Interviewer: How does a small protein cover a surface where greasy side chains lie among charged and polar ones? That is the problem for this 82-residue helical minibinder, whose target is a SKP1-like protein from flowering plants.

The target sequence: MSNSKTIVLKSSDGETFEVEEAVALQSQTVAHMVEDDCVGDGIPLPNVTSHILTKVIEYCKKHVVVDGDNGSSAELKNWDAEFMKNMDQPTLFHVILAANCLNIKSLLDLACQTVADLITGKTPQEIRTMFNIENDFTPEEEAEILRENQWAFE

The starting binder: NESDKEELVEIIKLIAKKAAEEAEEEEEEEEEEESEDSEEILLIRFLKLFNGAILLYIALVKGKGSSKARKSIKKFKKKLKQ

Computed backbone of the complex, before any changes:
């Protein structure tokens, strides 16, 4: 008979998620709150919507260690690649921000590495177009950056 | 090169941390109820900082880690930590 315990997480849009403790404890933020007995009626996550929290929990469920084994390293790397590949780019940035707030180092590393891979070899304008980023530099600000790094943009 | 990507990953993490700190400071100053769109506000702040980092990262890569590019990156990181 299993004596597993669950942790309730509350997304910013009011959805509740009941997650096995081992899965939830991959978040150092959640781990600290559980350790301090601050779980109450659920742990509120004010900067994480249910859509993004679903993605985070999916990652944590795949990476939880049960009986000292969560699959081969090659299998997990393939899963991670597909997980990132199936994620649209706004979701990817939200996952970075969520992993930072929840202090899930492996997910944060994975998502940041994915962004770095995507922008490698691209121009600034190509990157802004790719991520739908508005260039809000004033002409003076951009000129200062370009002036300091003029040799890179020739 | 792998060193340049590791640098970019560090910068992205610092931007995420700075965006979260700025969002918390705004909530404390506003006196009103918490924003319903706090996730979106966080993303907007992240993307503004990321836009600045794009130019510096490209300079690092094209300069092959030159001292000028590294000094610019170090200055940017210092601003993020303030």
């Amino acid at each position: 008979m299993s004596n597993s315990k669950t942790i309730v997480l509350k997304s910013s849009d009011g959805e509740t998620f009941e997650v096995e403790e081992a899965v939830a404890l991959q978040s150092q933020t959640v781990a600290h709150m559980v350790e301090d007995d601050c779980v109450g009626d659920g742990i509120p996550l004010p900067n994480v919507t249910s859509h993004i929290l679903t993605k985070v929990i999916e990652y944590c469920k795949k990476h939880v260690v049960v009986d000292g084994d969560n699959g081969s390293s090659a299998e997990l790397k393939n899963w991670d690649a597909e997980f990132m590949k199936n994620m649209d780019q706004p979701t990817l940035f939200h996952v970075i921000l969520a992993a930072n707030c929840l202090n899930i180092k492996s997910l944060l590393d994975l998502a940041c590495q994915t962004v770095a891979d995507l922008i490698t070899g691209k121009t600034p304008q190509e990157i802004r177009t790719m991520f739908n980023i508005e260039n809000d530099f004033t002409p003076e600000e951009e000129a200062e950056i370009l002036r300091e790094n003029q040799w890179a943009f020739e | 090169n792998e060193s340049d990507k590791e640098e970019l990953v560090e910068i992205i993490k610092l931007i995420a941390k700075k965006a979260a700190e700025e969002a918390e400071e705004e909530e404390e100053e506003e006196e009103e109820e918490e924003s319903e769109d706090s996730e979106e506000i966080l993303l907007i702040r992240f993307l503004k900082l990321f836009n600045g980092a794009i130019l510096l990262y490209i300079a690092l890569v094209k300069g092959k880690g030159s001292s000028k590019a590294r000094k610019s990156i170090k200055k940017f990181k210092k601003k993020l930590k303030q």

Designer: Every structure and binding outcome here is computed rather than measured. Each variant is compared with the parent sequence, the best design so far, and its substitutions carry forward only if it is predicted to bind better.

Interviewer: Are the binder substitutions A16->L and I54->V affinity-enhancing, reducing or neutral?

Designer: Reducing, by prediction. L16 adds target I96 to alanine's contact with target N100, while binder I12 loses I96, so the leucine may crowd its neighbour. V54 keeps target P124 and I127, though it could share the blame.

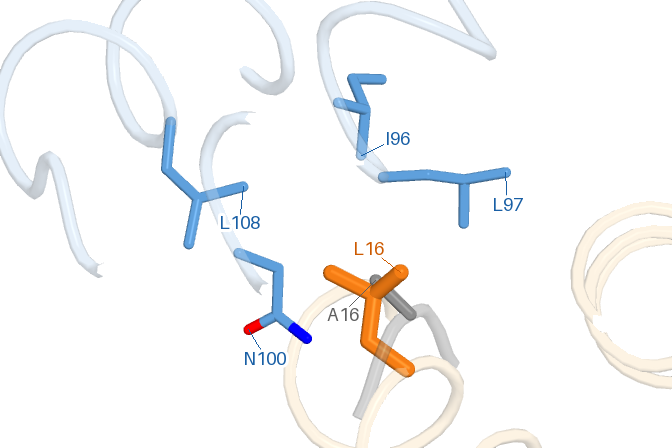
A16->L near target I96, L97 and N100, with the old side chain gray, the new one orange and target residues blue. These views use one predicted model apiece and draw its polar contacts as dashes; the description keeps to bonds found in a majority of the models.

Interviewer: Does the variant with I12->M, A16->H, F46->I and S72->Q show enhanced affinity?

Designer: No, predicted affinity is greatly diminished, and the binder cannot be placed reliably. In the parent sequence, I12 rests on target I96, C112 and V115, and F46 on target F93 and L97. Disturbing both patches may be too much.

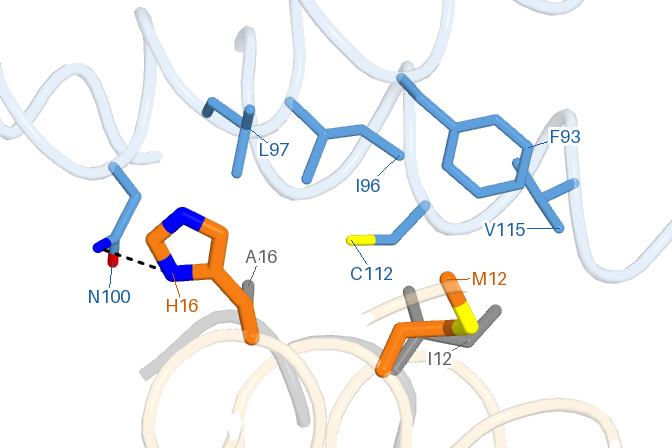
I12->M and A16->H near target I96, N100, C112 and V115.

Interviewer: Would I12->F with S66->T be worth keeping?

Designer: No, modelled binding declines. F12 keeps target C112 and V115 but trades I96 for A116. Binder residue 66 only grazes target W151 either way, so the bulky ring is the likelier cause.

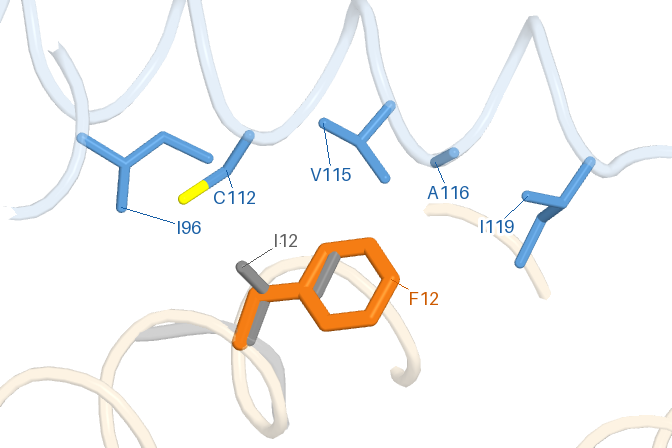
I12->F among target I96, C112, V115 and A116.

Interviewer: Do L8->V and S38->D strengthen binding?

Designer: No, it is predicted to weaken. The shorter V8 keeps target A116 but loses I119. D38 gives up serine's hydrogen bonds to target N47 and the P46 backbone. Either loss could matter.

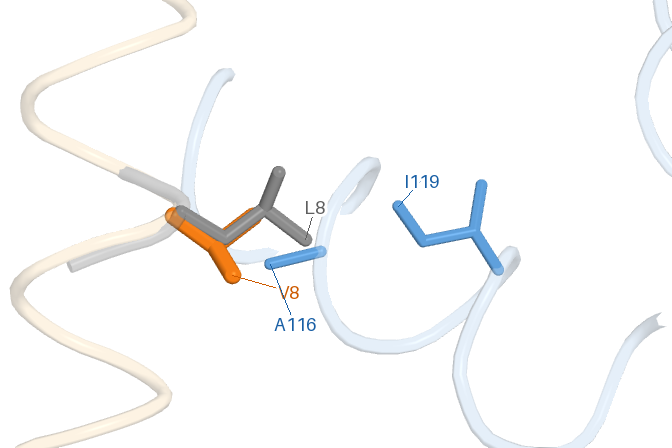
L8->V beside target A116 and I119.

Interviewer: Following L8->K, L47->E, A59->G and K75->L, how does the binder compare?

Designer: It is predicted to bind far worse, in a shifted position. K8 and E47 keep the leucines' partners, putting charges against target A116, I119, F93 and I133. G59 loses its contact with target N149, and L75 forfeits the salt bridge to target E148.

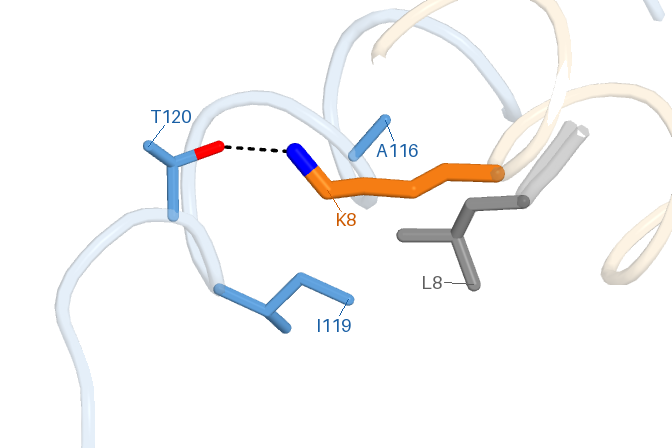
L8->K near target A116, I119 and T120.

Interviewer: How would you categorise V9->I, A16->F, F46->I and F50->L together?

Designer: As affinity-reducing in the model. I9 adds target A116, and I46 keeps its partners. F16 leaves target N100 for F93, I96 and L97, while L50 keeps target I133 but loses F93, V115 and F131. The rearranged hydrophobic face may fit less well.

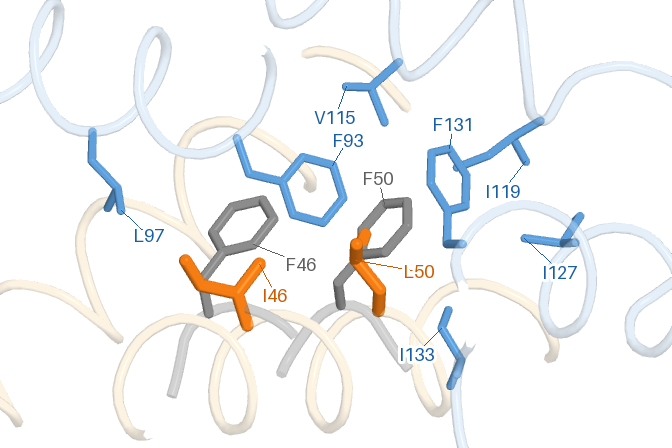
F50->L and F46->I near target F93, L97, F131 and I133.

Interviewer: Is affinity enhanced by L8->K, K13->F, A16->D and L55->V?

Designer: No, computed affinity drops sharply, with no trustworthy bound arrangement. Phenylalanine cannot reproduce K13's salt bridge to target D109, and valine may be too short to span L55's target partners, P124, F137, I145 and F153.

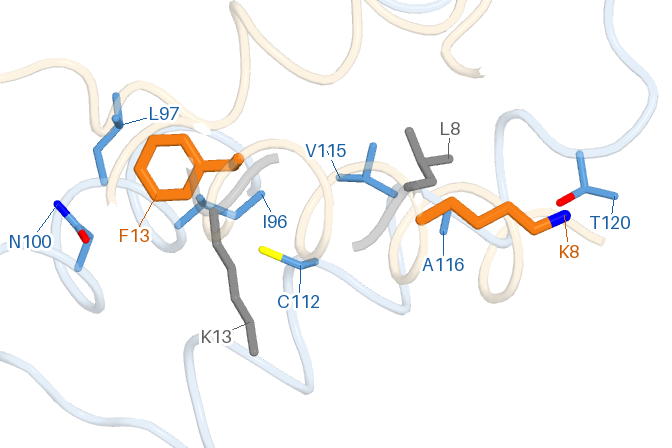
K13->F and L8->K, with the variant laid onto the parent's pose, near target N100, C112 and A116.

Interviewer: If V9->I and A19->V were adopted, would they be worth keeping?

Designer: Yes, predicted binding improves, and both enter the parent sequence. I9 touches target C112 and Q113, as valine does. V19 reaches target L97, where alanine has no stable contact. That added hydrophobic packing may explain the gain, but neither substitution is tested alone.

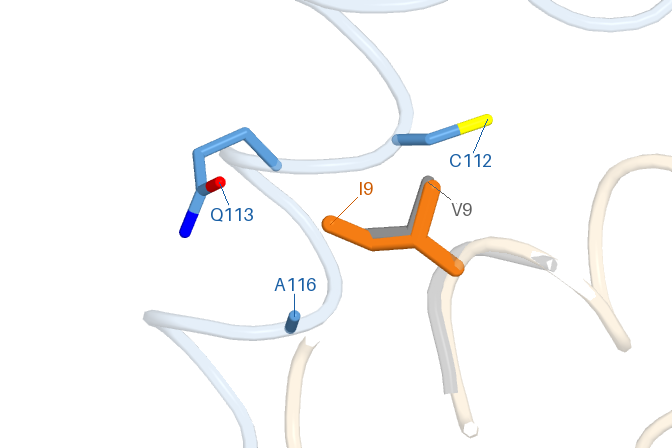
V9->I beside target C112, Q113 and A116.

Interviewer: Does combining K5->V, F46->L, F50->Y and K75->L strengthen binding?

Designer: No, it is expected to be much weaker, and the binder's placement is uncertain. V5 cannot form lysine's salt bridge with target D117. Y50 may also bury a hydroxyl among target F93, V115, F131 and I133.

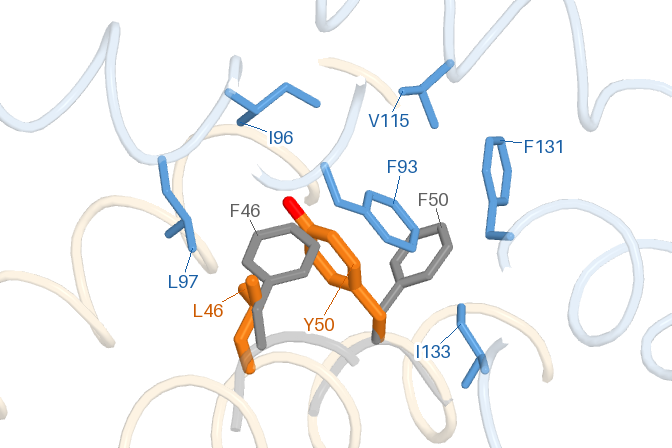
F50->Y and F46->L near target F93, L97, V115 and F131.

Interviewer: After E27->I, L47->K, F50->L and I58->D, how does the binder compare?

Designer: It is predicted to bind better, and this variant becomes the parent sequence. I27 settles against target P46, which glutamate only brushes. K47 keeps target F93 and I133 and adds hydrogen bonds to the backbone of target F131 and N132: lysine offers a greasy stem and a polar tip. These gains may outweigh L50 losing target V115, and D58 losing target T123 and F153.

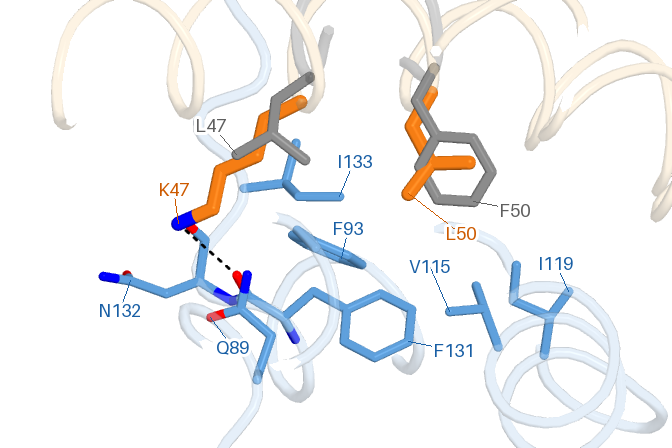
F50->L and L47->K near target F93, F131, N132 and I133.

Interviewer: Which category fits L8->M with I54->W?

Designer: Strongly affinity-reducing, as modelled. M8 loses target A116, and W54 trades target P124 for I119. Binder L50 and L55 also lose contacts, suggesting that the large ring disrupts packing along their helix.

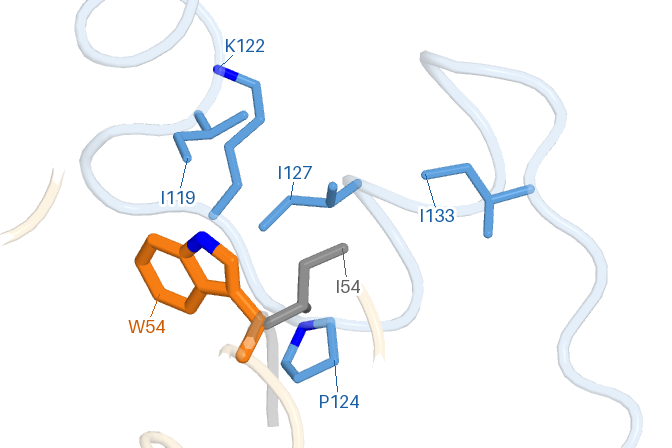
I54->W among target I119, P124 and I127.

Interviewer: Does the variant carrying I12->L, I27->Q, N51->S and A69->L have enhanced affinity?

Designer: No, the prediction is diminished affinity. S51 loses asparagine's hydrogen bonds to target R128 and N135, presumably through shorter reach. L12 loses target A116 and Q27 only skims target P46, while L69 stays on target W151.

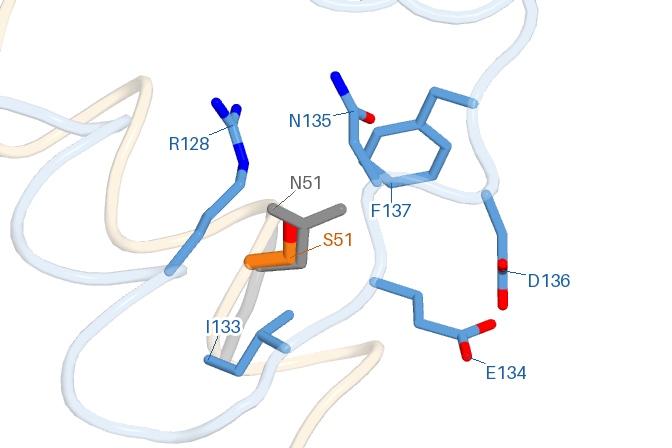
N51->S near target R128, I133, N135 and F137.

Interviewer: Are L8->D and K75->H worth adopting?

Designer: No, predicted binding declines steeply and the binder shifts. D8 leaves target A116 and I119, probably because a carboxylate suits that nonpolar patch poorly. H75 loses the salt bridge to target E148, and binder K5 loses its own to target D117.

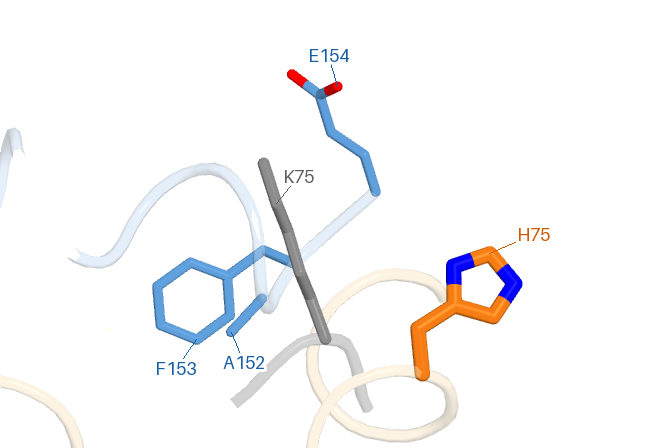
K75->H, with the old binder laid onto the new pose, near target A152, F153 and E154.

Interviewer: Is binding strengthened by A16->I, N51->G, A59->V and S66->R?

Designer: No, it is computed to be far weaker, without a dependable structure to explain why. Glycine cannot make N51's side-chain hydrogen bonds and may loosen the helix, while I16 may be too bulky beside target N100.

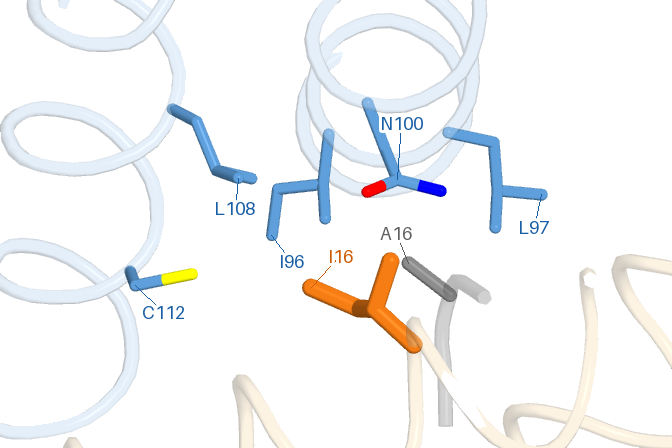
A16->I near target I96, L97, N100 and L108.

Interviewer: How does the binder fare with A16->N, I27->V, F46->M and S72->Y?

Designer: Its predicted binding is far worse, and the new contacts are too uncertain to read. Possible costs include removing F46's ring from target F93, I96 and L97, and disturbing S72's hydrogen bond to target N149.

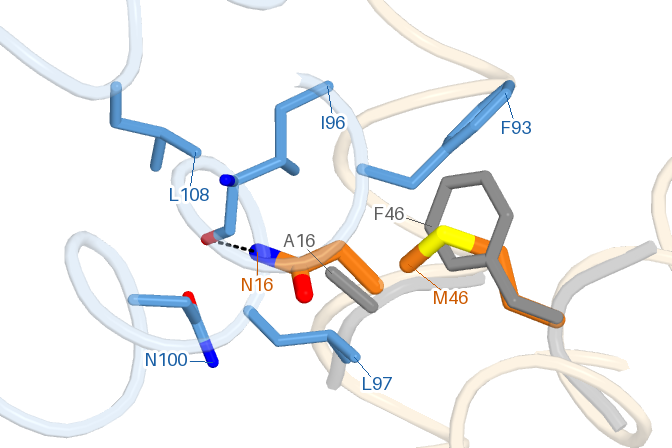
F46->M and A16->N near target F93, I96, L97 and N100.

Interviewer: Enhancing, reducing or neutral: F46->D, L56->H, A59->V and S66->I?

Designer: Strongly reducing, by prediction. D46 loses the ring's hydrophobic contacts, plausibly the main cost, and I66 loses target W151. H56 remains peripheral, and V59 keeps target N149 and F153.

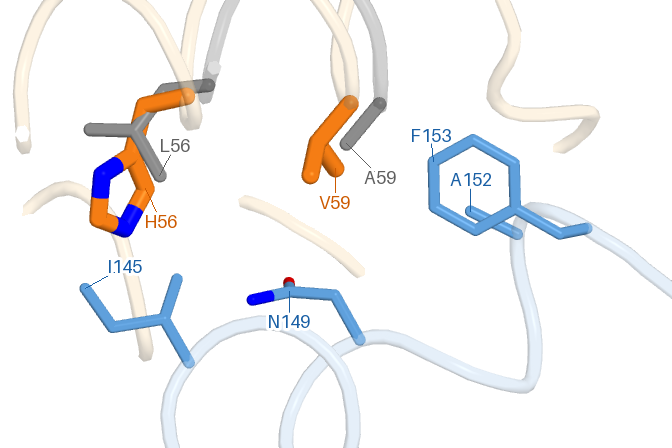
A59->V and L56->H near target I145, N149 and F153.

Interviewer: Which design is best overall?

Designer: The one carrying V9->I, A19->V, E27->I, L47->K, F50->L and I58->D. It is predicted to bind far better than the start, with a confidently modelled interface.

Its sequence: NESDKEELIEIIKLIAKKVAEEAEEEIEEEEEEESEDSEEILLIRFKKLLNGAILLYDALVKGKGSSKARKSIKKFKKKLKQ

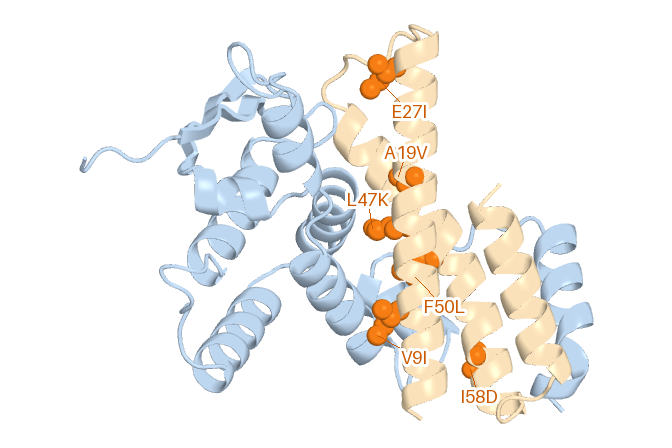
The final complex, with the target pale blue, the binder pale orange and side chains that differ from the start as orange spheres.

Interviewer: So what does this target want from a binder?

Designer: The predictions favor an aliphatic face on the binder's first helix: L8, I9 and I12 against the target stretch from C112 to I119, V19 on target L97, and I27 on target P46. On the second helix, they favor aromatic F46 beside target F93, followed by hydrophobic L50, I54 and L55.

They also favor polar side chains that have partners: binder K47 with the target backbone, N51 with target R128 and N135, S72 with target N149, and K5 and K75 with target D117 and E148, respectively.

They argue against enlarging binder A16, shortening N51, putting charge at binder positions 8 or 46, or placing large rings at 12 or 54. Every variant combines substitutions, so these preferences are inferences, and context matters: V9->I and F50->L each appear in both a losing and a winning variant.